# A nanobody against a sea anemone repeat protein, side chain by side chain

Our target was the tetratricopeptide repeat protein 36 homolog from the sea anemone Nematostella vectensis. The site lay mostly across its helices, with a few loop residues at the margins.

The target's sequence: MAASVKDRAVLDAIFNPLLPLGDCPQEIIEEELPIENTNEDDVKRAKEYEIQGVEKAEAGDFVGALDCFNKAIDVAPLRASGYNNRAQLSRLRGDNQSAMEDLNKAIELSHEHGAAAAQAYTQRGLLHRLEGNDEAASEDFQHGATLGNAFAKAMTVQLNPYAAMCNKMLAEAIGKLSGHA

The starting nanobody's sequence: QVQLQESGGGLVQPGGSLRLSCAASGFWSNNFFMNWVRQAPGEGREWVSSIDGADGTTYYADSVKGRFTIARDNVKNTLYLLMDSLKSDDTAVYYCARSWLFFGLPLGDLTSWGQGTQVTVSS

A model of the two together, with the target as the first chain:
């Protein structure tokens, strides 16, 4: 589930890129941190299953996709990335509880840092927002932003009530200046 | 597998506008994020914008919010980036990408990338 119509209206109200005046960091996460308990052959096999799962999901075969993602996790159960991939499938199938459980596992396995953690926090933040729990969503987006995820950074600003109110006030002022023809 | 081809880049003056297109060959699935990512000379890749294929929700980097608009046309299997109020900072190769997970570079092996199209904003 994506952001609501209300969320889109809030984004429109603060559309001006001049606020916040600080830059969003570029995403610099180039690779996952290695998990010492998972050998490279198992990681390679897990990635192959993940690619197959995505191909099946592309074809609309969600049952087959789930089977592939399950196999990827079976081969590399300490690989945080596998849980991120399965969580995405669970969200598309409307099973947010299973998605949440997988994202919690990914955060645990990544030791709360690295690319897999950044992805897991960002996905969990979106699930919390779907549930209407903006406080939990903001916390997760803040973690993702700290790990270099520019999307999470942008969402953190939008969910901060004080920053959102300041951004709205400034965007309205700048919008009046820009909108004067 | 989907193949992606960008077009619409070119040379433009500051303050100008461009529309980038990304044509997808093959099946266009709503189960993926469609993304614009850019790479300026000598710099790393920078996420620009995404659209969630499932419900059409759009997301923008702060550096382009209010100036750029991402849109899709499911009939033509085409993704667009409408760029207004272009600045010299926007000079880059722009890539279209389809990804399984939310944007966070590197997107990994589960991402399909286009070839890129050059946008140059020069005074």
């Amino acid at each position: 589930m994506a952001a609501s119509v209300k969320d889109r209206a809030v984004l429109d109200a603060i559309f001006n890129p001049l606020l916040p005046l600080g830059d969003c960091p570029q995403e610099i996460i180039e690779e996952e941190l290695p998990i010492e308990n998972t050998n490279e052959d198992d990681v390679k096999r897990a990635k192959e299953y993940e690619i197959q799962g995505v191909e099946k999901a592309e074809a609309g075969d969600f049952v087959g996709a789930l089977d592939c993602f399950n196999k990827a996790i079976d081969v590399a159960p300490l690989r945080a990335s596998g849980y991120n991939n399965r969580a995405q499938l669970s969200r598309l199938r409307g099973d947010n509880q299973s998605a949440m459980e997988d994202l919690n596992k990914a955060i645990e396995l990544s030791h709360e840092h690295g690319a897999a953690a950044a992805q897991a926090y960002t996905q969990r933040g979106l699930l919390h927002r779907l549930e209407g729990n903006d406080e939990a969503a903001s916390e997760d987006f803040q973690h993702g932003a700290t790990l270099g995820n520019a999307f999470a950074k942008a969402m953190t600003v939008q969910l901060n009530p004080y920053a959102a109110m300041c951004n709205k006030m400034l965007a309205e002022a700048i919008g009046k200046l820009s909108g004067h023809a | 597998q989907v193949q992606l081809q960008e077009s619409g880049g070119g040379l433009v003056q500051p303050g100008g506008s461009l529309r980038l297109s990304c044509a997808a060959s093959g099946f266009w699935s709503n189960n993926f994020f469609m993304n614009w990512v850019r790479q300026a000379p000598g710099e790393g890749r920078e996420w620009v914008s995404s659209i969630d294929g499932a419900d059409g929700t759009t997301y923008y980097a702060d550096s382009v919010k209010g100036r750029f608009t991402i849109a899709r046309d499911n009939v033509k299997n085409t993704l667009y980036l409408l760029m207004d109020s272009l600045k010299s900072d926007d000079t880059a190769v722009y890539y279209c990408a389809r990804s399984w997970l939310f944007f966070g570079l590197p997107l990994g092996d589960l991402t399909s990338w286009g070839q890129g199209t050059q946008v140059t904003v020069s005074s």

Every structure and every effect on binding here was computed, and none was measured. Residues are numbered sequentially along each chain, without an antibody numbering scheme.

In the starting model, the binder's CDR1 loop lay around the target's Glu58, and CDR2 reached the target's Arg91, Phe151 and Met155. CDR3 stretched from the target's Ile51 and Val54, past Gln88 and Gln119, to Asn149. Each mutant was made from the running best and compared with it, beginning with this design.

## CDR3 and the helices beneath it

The first mutant carried Gly104Lys and Asp109Val, and its predicted binding was about unchanged. The glycine had only grazed the target's Gln119 and Asn149, whereas the lysine lay against Ala115 and Asn149. The valine firmed up a faint contact with the target's Ile51. But the pose shifted and the binder's Phe27 left the target's Glu58, so gains and losses may have cancelled. The start remained the running best.

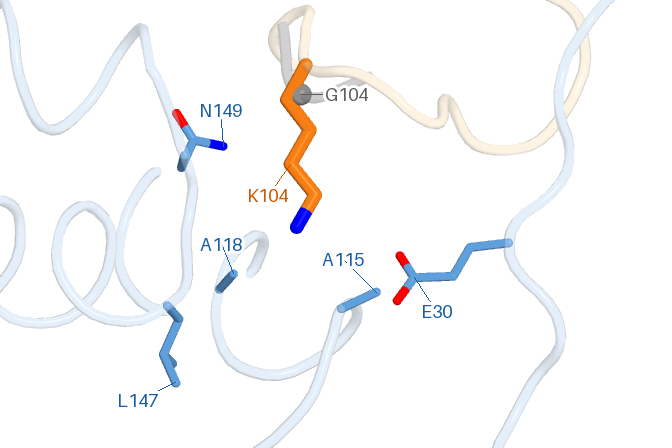
Gly104Lys near the target's Ala115 and Asn149, with the old binder laid onto the new pose, the old side chain gray, the new one orange and target residues blue. Only one of the repeated predictions is pictured each time, with dashes for its possible hydrogen bonds; the text follows the consensus of the predictions, so the two can differ.

Leu101His with Leu105His probably weakened predicted binding, and neither edit was kept. Leu101 had rested on the target's Gln88 and Gln119; its replacement hydrogen-bonded to Asn85, Gln119 and Gln123. His105 reached the target's Ala115 and Gln119, where leucine had found no steady partner. However, the shifted pose cost contacts in CDR1 and CDR2 and brought the binder's Glu46 near the target's Asp23, a meeting of like charges that may have offset the new bonds.

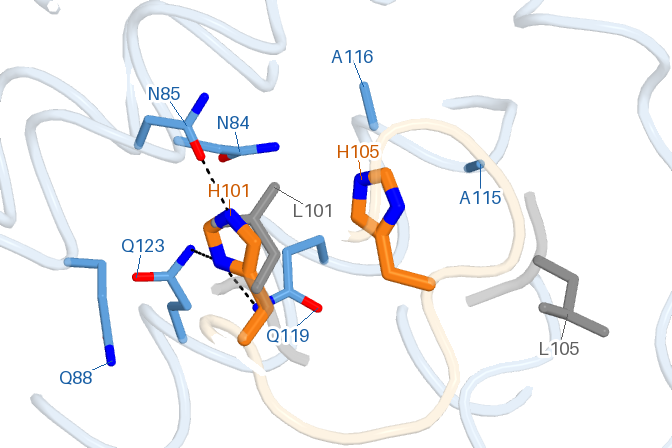
Leu101His and Leu105His among the target's Asn85, Ala115, Gln119 and Gln123.

Gly56Tyr with Trp100Thr was predicted to weaken binding greatly. Gly56, in CDR2, had no steady contact, but Trp100 had nestled among the target's Val54, Ala57, Phe69, Gln88, Leu89 and Leu92. The mutant could not be placed reliably on the target and was dropped. A small, polar threonine would leave much of that largely hydrophobic pocket empty, which seemed the likelier cause, although the edits were not separated.

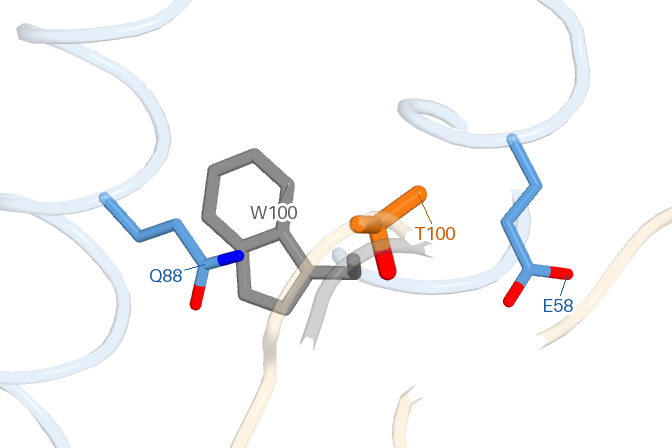
Trp100Thr with the target's Glu58 and Gln88, the old binder laid onto the new pose.

For Leu101Phe with Leu105Met, the prediction was little change in binding. The phenylalanine kept leucine's partners and added the target's Asn84, Asn85 and Gln123, while the methionine found Ala115, Ala118 and Asn149. As the pose moved, the binder's Trp100 lost the target's Leu89, and its Leu110 lost the target's Ile51. Contact gained in one place was apparently paid for in another, and the running best stood.

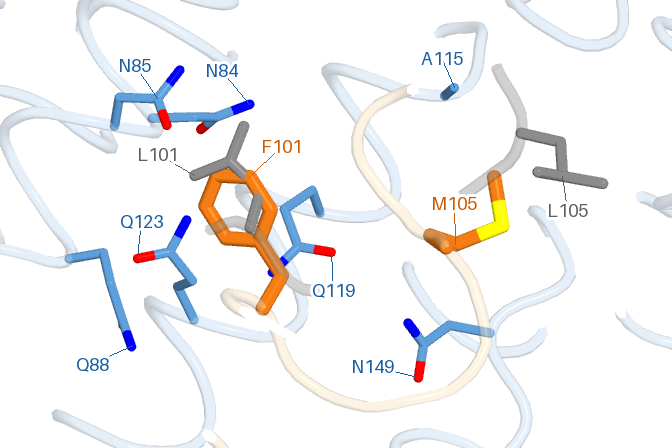
Leu101Phe and Leu105Met beside the target's Asn85, Gln88, Ala115 and Asn149.

## CDR1 beside the target's Gln88 and Arg91

Phe33Tyr, on its own, was predicted to strengthen binding slightly, and it became the running best. Phenylalanine had skimmed the target's Gln88 and Arg91; tyrosine did likewise and also brushed Leu126. A hydroxyl might suit such partly polar surroundings, but the contacts did not really explain the gain. The shifted pose even lost the salt bridge from the binder's Asp52 to the target's Arg91.

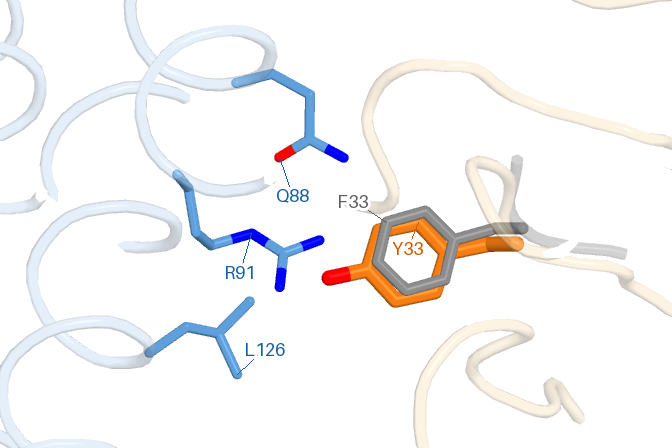
Phe33Tyr next to the target's Gln88, Arg91 and Leu126.

## The middle and far end of CDR3

The pair Leu105Gly and Leu110Tyr was predicted to weaken binding and was set aside. In the running best, Leu110 sat against the target's Glu50, Ile51, Val54 and Asn85. Here the tyrosine lay elsewhere, on the target's Leu19, with its backbone hydrogen-bonded to Asn16. Position 105 made only glancing contacts before and after, but glycine frees a backbone and may have let the loop rearrange.

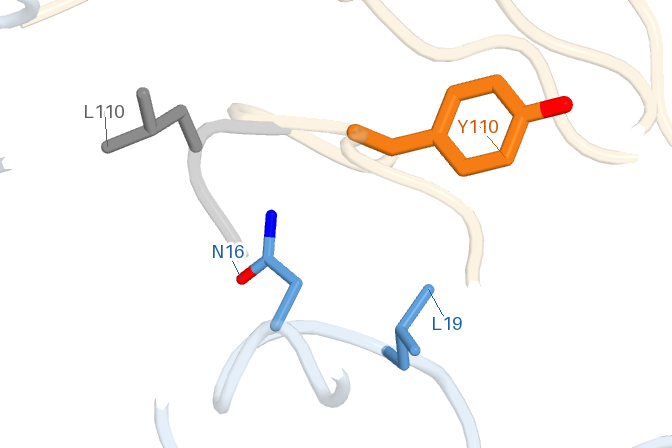
Leu110Tyr with the target's Asn16 and Leu19, the old binder laid onto the new pose.

The pair Phe102Leu and Leu110Tyr was predicted to strengthen binding, and both edits joined the running best. This time Tyr110 kept the old leucine's partners and added a hydrogen bond to the target's Glu50. Leu102 retained phenylalanine's contact with the target's Phe151 and also fitted against Thr122 and Leu126. The binder's Asp52 regained its salt bridge. Neither edit could take sole credit, but notice that the same tyrosine had fared quite differently in different company.

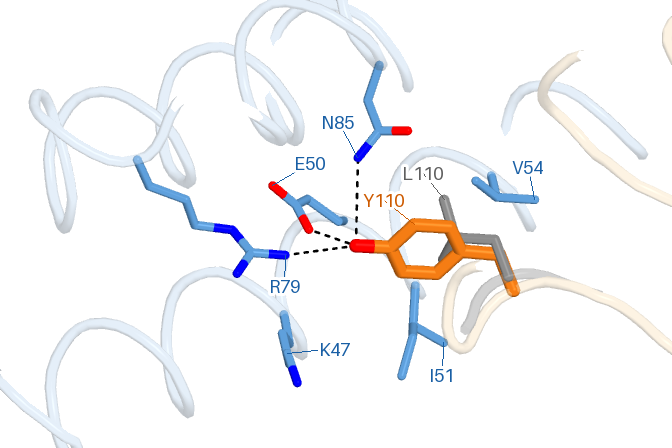
Leu110Tyr among the target's Glu50, Ile51, Val54 and Asn85.

Phe103Ser left predicted binding much as it was. The ring had only brushed the target's Asn149 and Phe151, and the serine hydrogen-bonded to Gln119 instead. With the shift in pose, the binder's Asn31 lost its bond to the backbone of the target's Ala57. The ring thus seemed dispensable, though the edit was not carried forward.

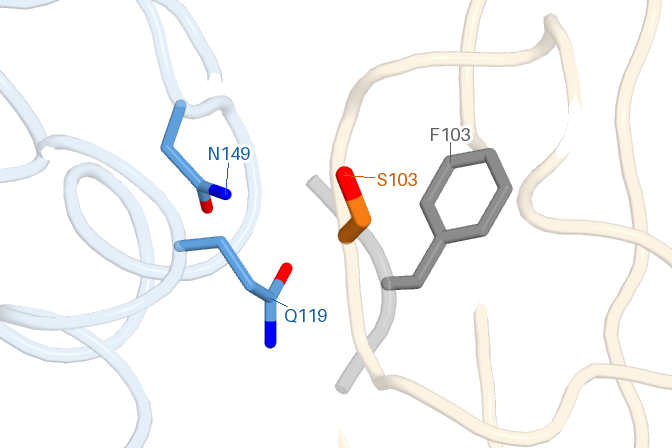
Phe103Ser with the target's Gln119 and Asn149.

Pro106Ser made no appreciable difference to predicted binding. Proline had leaned on the target's Ala115, while serine found no lasting partner, and the binder's Asp109 lost its salt bridge to the target's Lys47 as the pose moved. Neither contact appeared to carry much weight. The running best kept its proline.

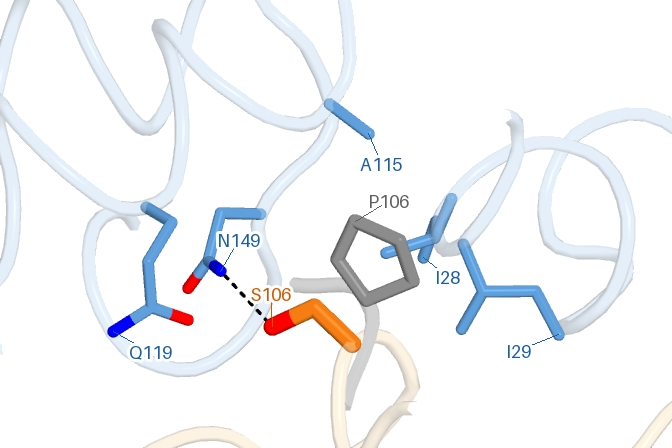
Pro106Ser near the target's Ile29, Ala115 and Gln119.

## The near end of CDR3, around the target's Asn85 and Gln88

With Trp100Phe and Asp109Asn, binding was predicted to weaken, so both were discarded. Phenylalanine touched the same pocket residues as tryptophan and kept the backbone hydrogen bond to the target's Gln88. Lacking a ring NH, however, it lost the bond to the backbone of the target's Asn85. The neutral Asn109 gave up the salt bridge to the target's Lys47. Either edit could have contributed, although that bridge had vanished at little cost in the previous mutant.

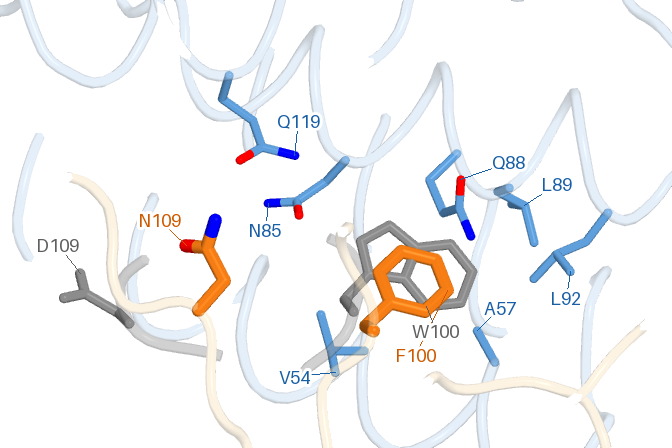
Trp100Phe and Asp109Asn with the target's Val54, Asn85, Gln88, Leu92 and Gln119.

The single edit Leu101Tyr was predicted, with some doubt, to weaken binding and was not kept. Leucine had lain against the target's Asn84, Gln88 and Gln119. Tyrosine added Gln123 and Asn85, bonding to both the side chain and backbone of the latter. Meanwhile the binder's Trp100 lost its own bond to that backbone, which suggested that the neighbors were competing for a partner.

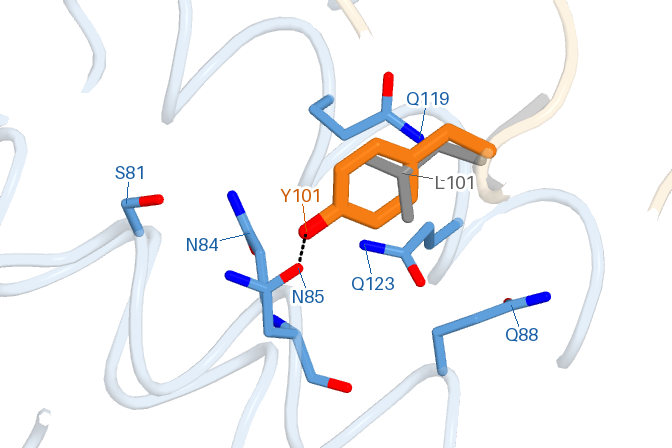
Leu101Tyr among the target's Asn84, Asn85, Gln88, Gln119 and Gln123.

Trp100Val with Leu101Asp probably weakened predicted binding, leaving the running best in place. The binder adopted a different pose, in which valine sat by the target's Glu58 and Phe62, away from tryptophan's pocket. The aspartate hydrogen-bonded to the target's Gln88 and formed a salt bridge with Arg91. Those polar contacts apparently did not make up for the vacated pocket.

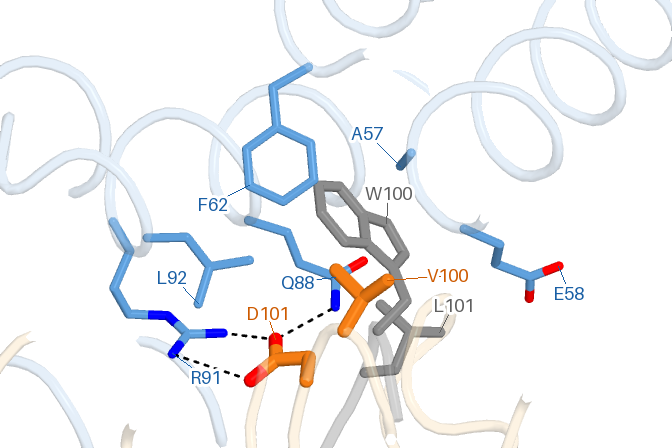
Trp100Val and Leu101Asp with the target's Glu58, Phe62, Gln88 and Arg91, the old binder laid onto the new pose.

For Ser99Gly with Leu101Phe, the prediction leaned toward weaker binding, and the mutant went no further. Position 99 had no steady target contact in either form. Phe101 again spread onto the target's Asn85 and Gln123, but the pose shifted and the binder's Phe27 and Phe32 lost the target's Glu58 and Val54, respectively. A looser backbone, a bulkier ring or both may have been responsible.

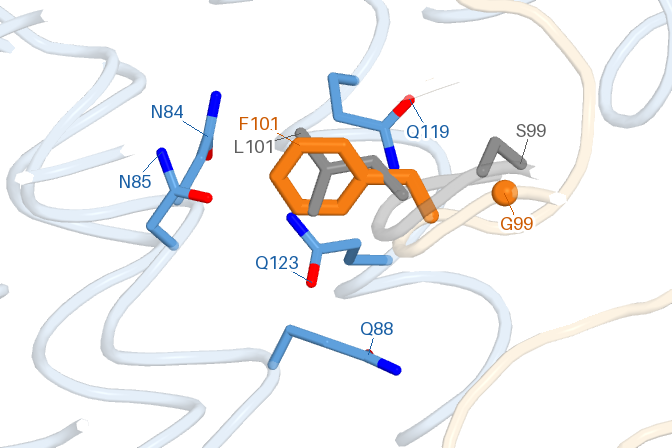
Leu101Phe and Ser99Gly with the target's Asn84, Asn85, Gln88, Gln119 and Gln123.

## CDR2, CDR3 and the surface around the target's Phe151

Tyr59His with Leu105Gln was predicted to weaken binding and was dropped. In CDR2, Tyr59 had covered the target's Phe151 and Met155, whereas the smaller, more polar histidine reached only Phe151. Position 105 traded faint contacts with the target's Gly148 and Asn149 for Gln119, and the binder's Trp100 lost its hold on the target's Asn85. Reduced hydrophobic cover was a plausible cause, though not an isolated one.

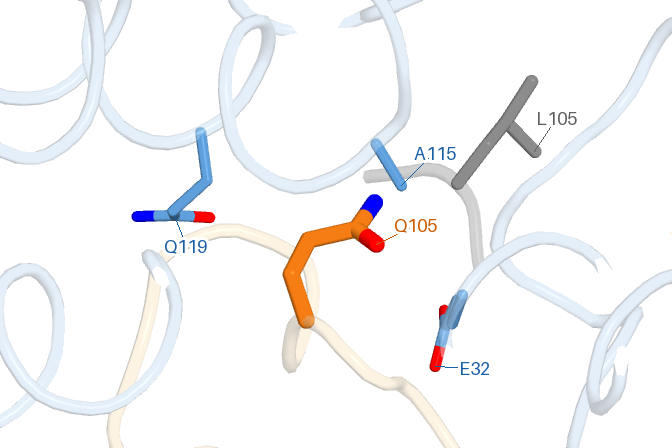
Leu105Gln near the target's Glu32, Ala115 and Gln119, the old binder laid onto the new pose.

## CDR1 and CDR3 along the target's Glu58 helix

Phe32Arg was predicted to weaken binding sharply. This CDR1 ring had rested on the target's Val54 and Glu58, and with arginine no trustworthy pose emerged. You might have expected a salt bridge to the glutamate, but the spot seemed to need a flat, nonpolar surface more than a complementary charge. The phenylalanine stayed.

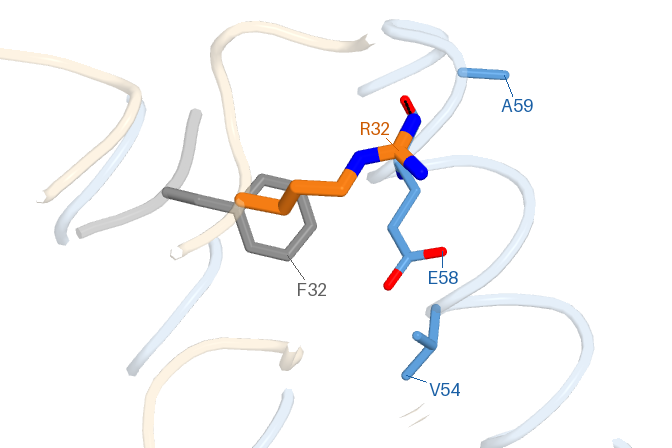
Phe32Arg beside the target's Val54, Glu58 and Ala59.

Ser29Asn was predicted to leave binding about the same and was not adopted. Serine had touched the target's Glu58, and asparagine hydrogen-bonded to that residue's backbone. Over in CDR3, Trp100 lost its packing against the target's Asn85, and the binder's Leu101 slipped off the target's Asn84 and Gln88, perhaps evening the balance.

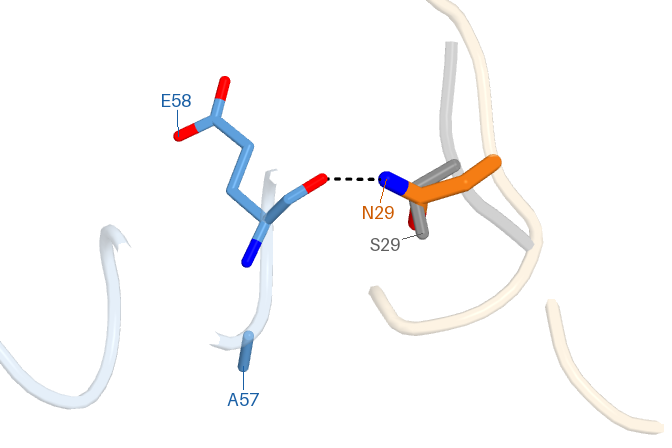
Ser29Asn with the target's Ala57 and Glu58.

For Tyr33Gln with Tyr110Val, much weaker binding was predicted, and the running best kept both tyrosines. Gln33 merely grazed the target's Phe151. Val110 left the patch around the target's Glu50, Ile51 and Val54 for Arg8, and the binder's Asn31 and Trp100 lost their bonds to the target's backbone. Removing both rings may have unseated the loops, but the share of each was unknown.

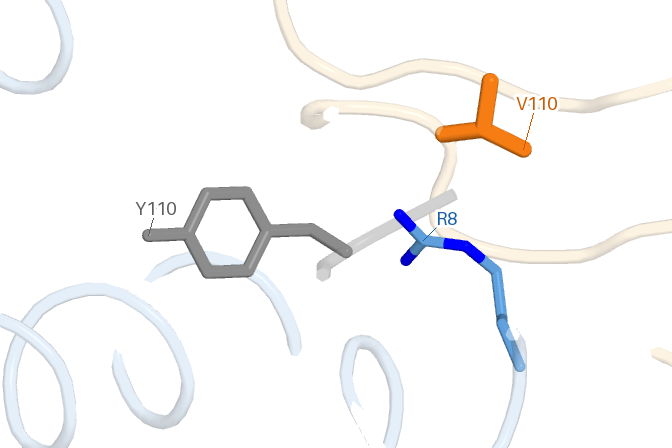
Tyr110Val with the target's Arg8, the old binder laid onto the new pose.

Ser29Ile with Phe32His was predicted to weaken binding severely and was discarded. Both original residues had touched the target's Glu58, and the phenylalanine also Val54; the mutant gave no dependable pose to inspect. The isoleucine could have contributed, but the result echoed Phe32Arg and suggested that position 32 tolerated polar replacements poorly.

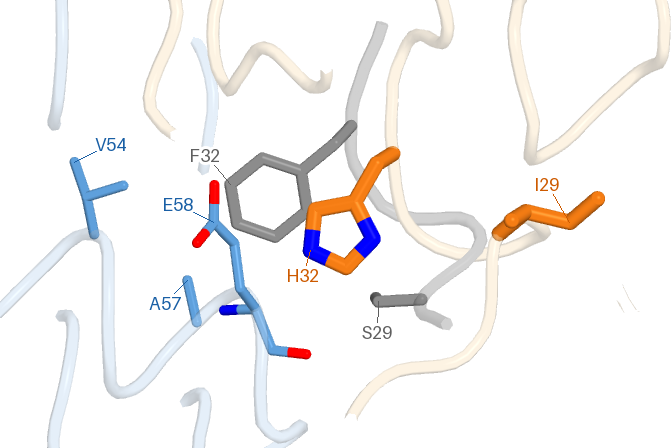
Phe32His and Ser29Ile near the target's Val54, Ala57 and Glu58.

Asn31Ile with Leu101Asn was predicted to strengthen binding and became the running best. Ile31 gave up asparagine's hydrogen bond to the backbone of the target's Ala57, but lay against Ala57 and Glu58 as well as Phe62 and Leu92. Where leucine had offered only packing, Asn101 hydrogen-bonded to the target's Asn85, Gln119 and Gln123 and to the backbone of Asn84. The binder's Asp109 moved from the target's Lys47 to Asn85. Each new side chain seemed to match its surroundings, one greasy and one rich in amides, though neither was tested alone.

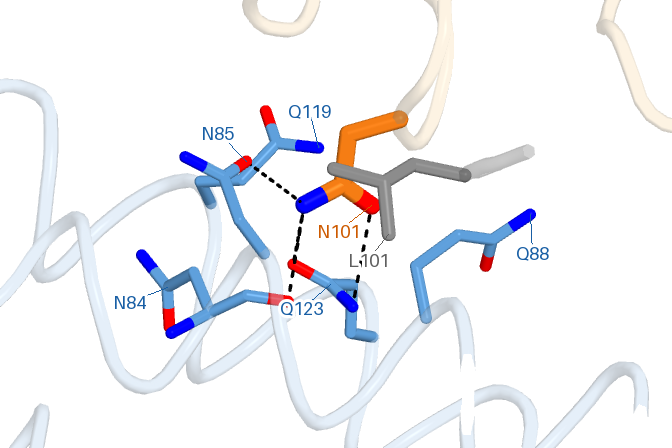
Leu101Asn among the target's Asn84, Asn85, Gln88, Gln119 and Gln123.

## The interface as a whole

That mutant was the overall best, carrying Asn31Ile, Phe33Tyr, Leu101Asn, Phe102Leu and Leu110Tyr. Its interface was modelled with confidence, and it was predicted to bind far more strongly than the start.

Its sequence: QVQLQESGGGLVQPGGSLRLSCAASGFWSNIFYMNWVRQAPGEGREWVSSIDGADGTTYYADSVKGRFTIARDNVKNTLYLLMDSLKSDDTAVYYCARSWNLFGLPLGDYTSWGQGTQVTVSS

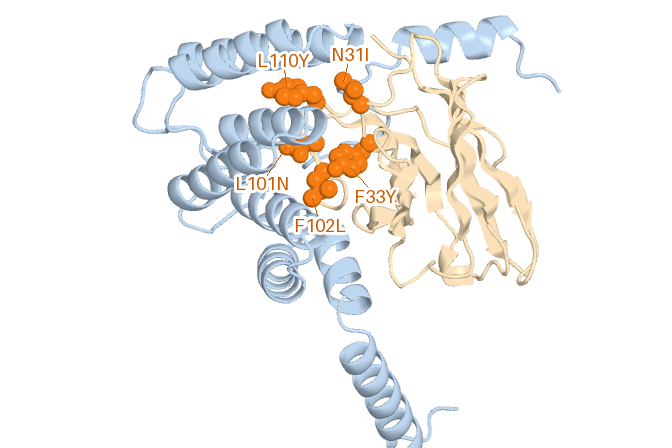
The whole final complex, with the target pale blue, the binder pale orange and the side chains that differ from the start as orange spheres.

So what did this target want from a binder? The predictions favored tryptophan at binder position 100, filling the pocket around the target's Phe69 and Leu89 while bonding to the backbone of Asn85, and phenylalanine at 32, over the target's Val54 and Glu58. Around these, mostly on the evidence of paired edits, they favored aliphatic side chains at 31 and 102, tyrosine at 59 over the target's Phe151 and Met155, and tyrosine at 110 where it could reach the target's Glu50. Tyrosine at 33 gave a slight edge.

At binder position 101, the favored design had a small, neutral amide facing the target's own amides; no mutant with a ring there came out ahead, even when it made hydrogen bonds. Positions 103, 104 and 106 appeared more forgiving. The predictions argued against shrinking 100, putting polar or charged side chains at 32, removing the tyrosines at 33 and 110 together and, more tentatively, adding glycines to CDR3. They favored matching each patch's chemistry while leaving the binder's Trp100 and Phe32 seated.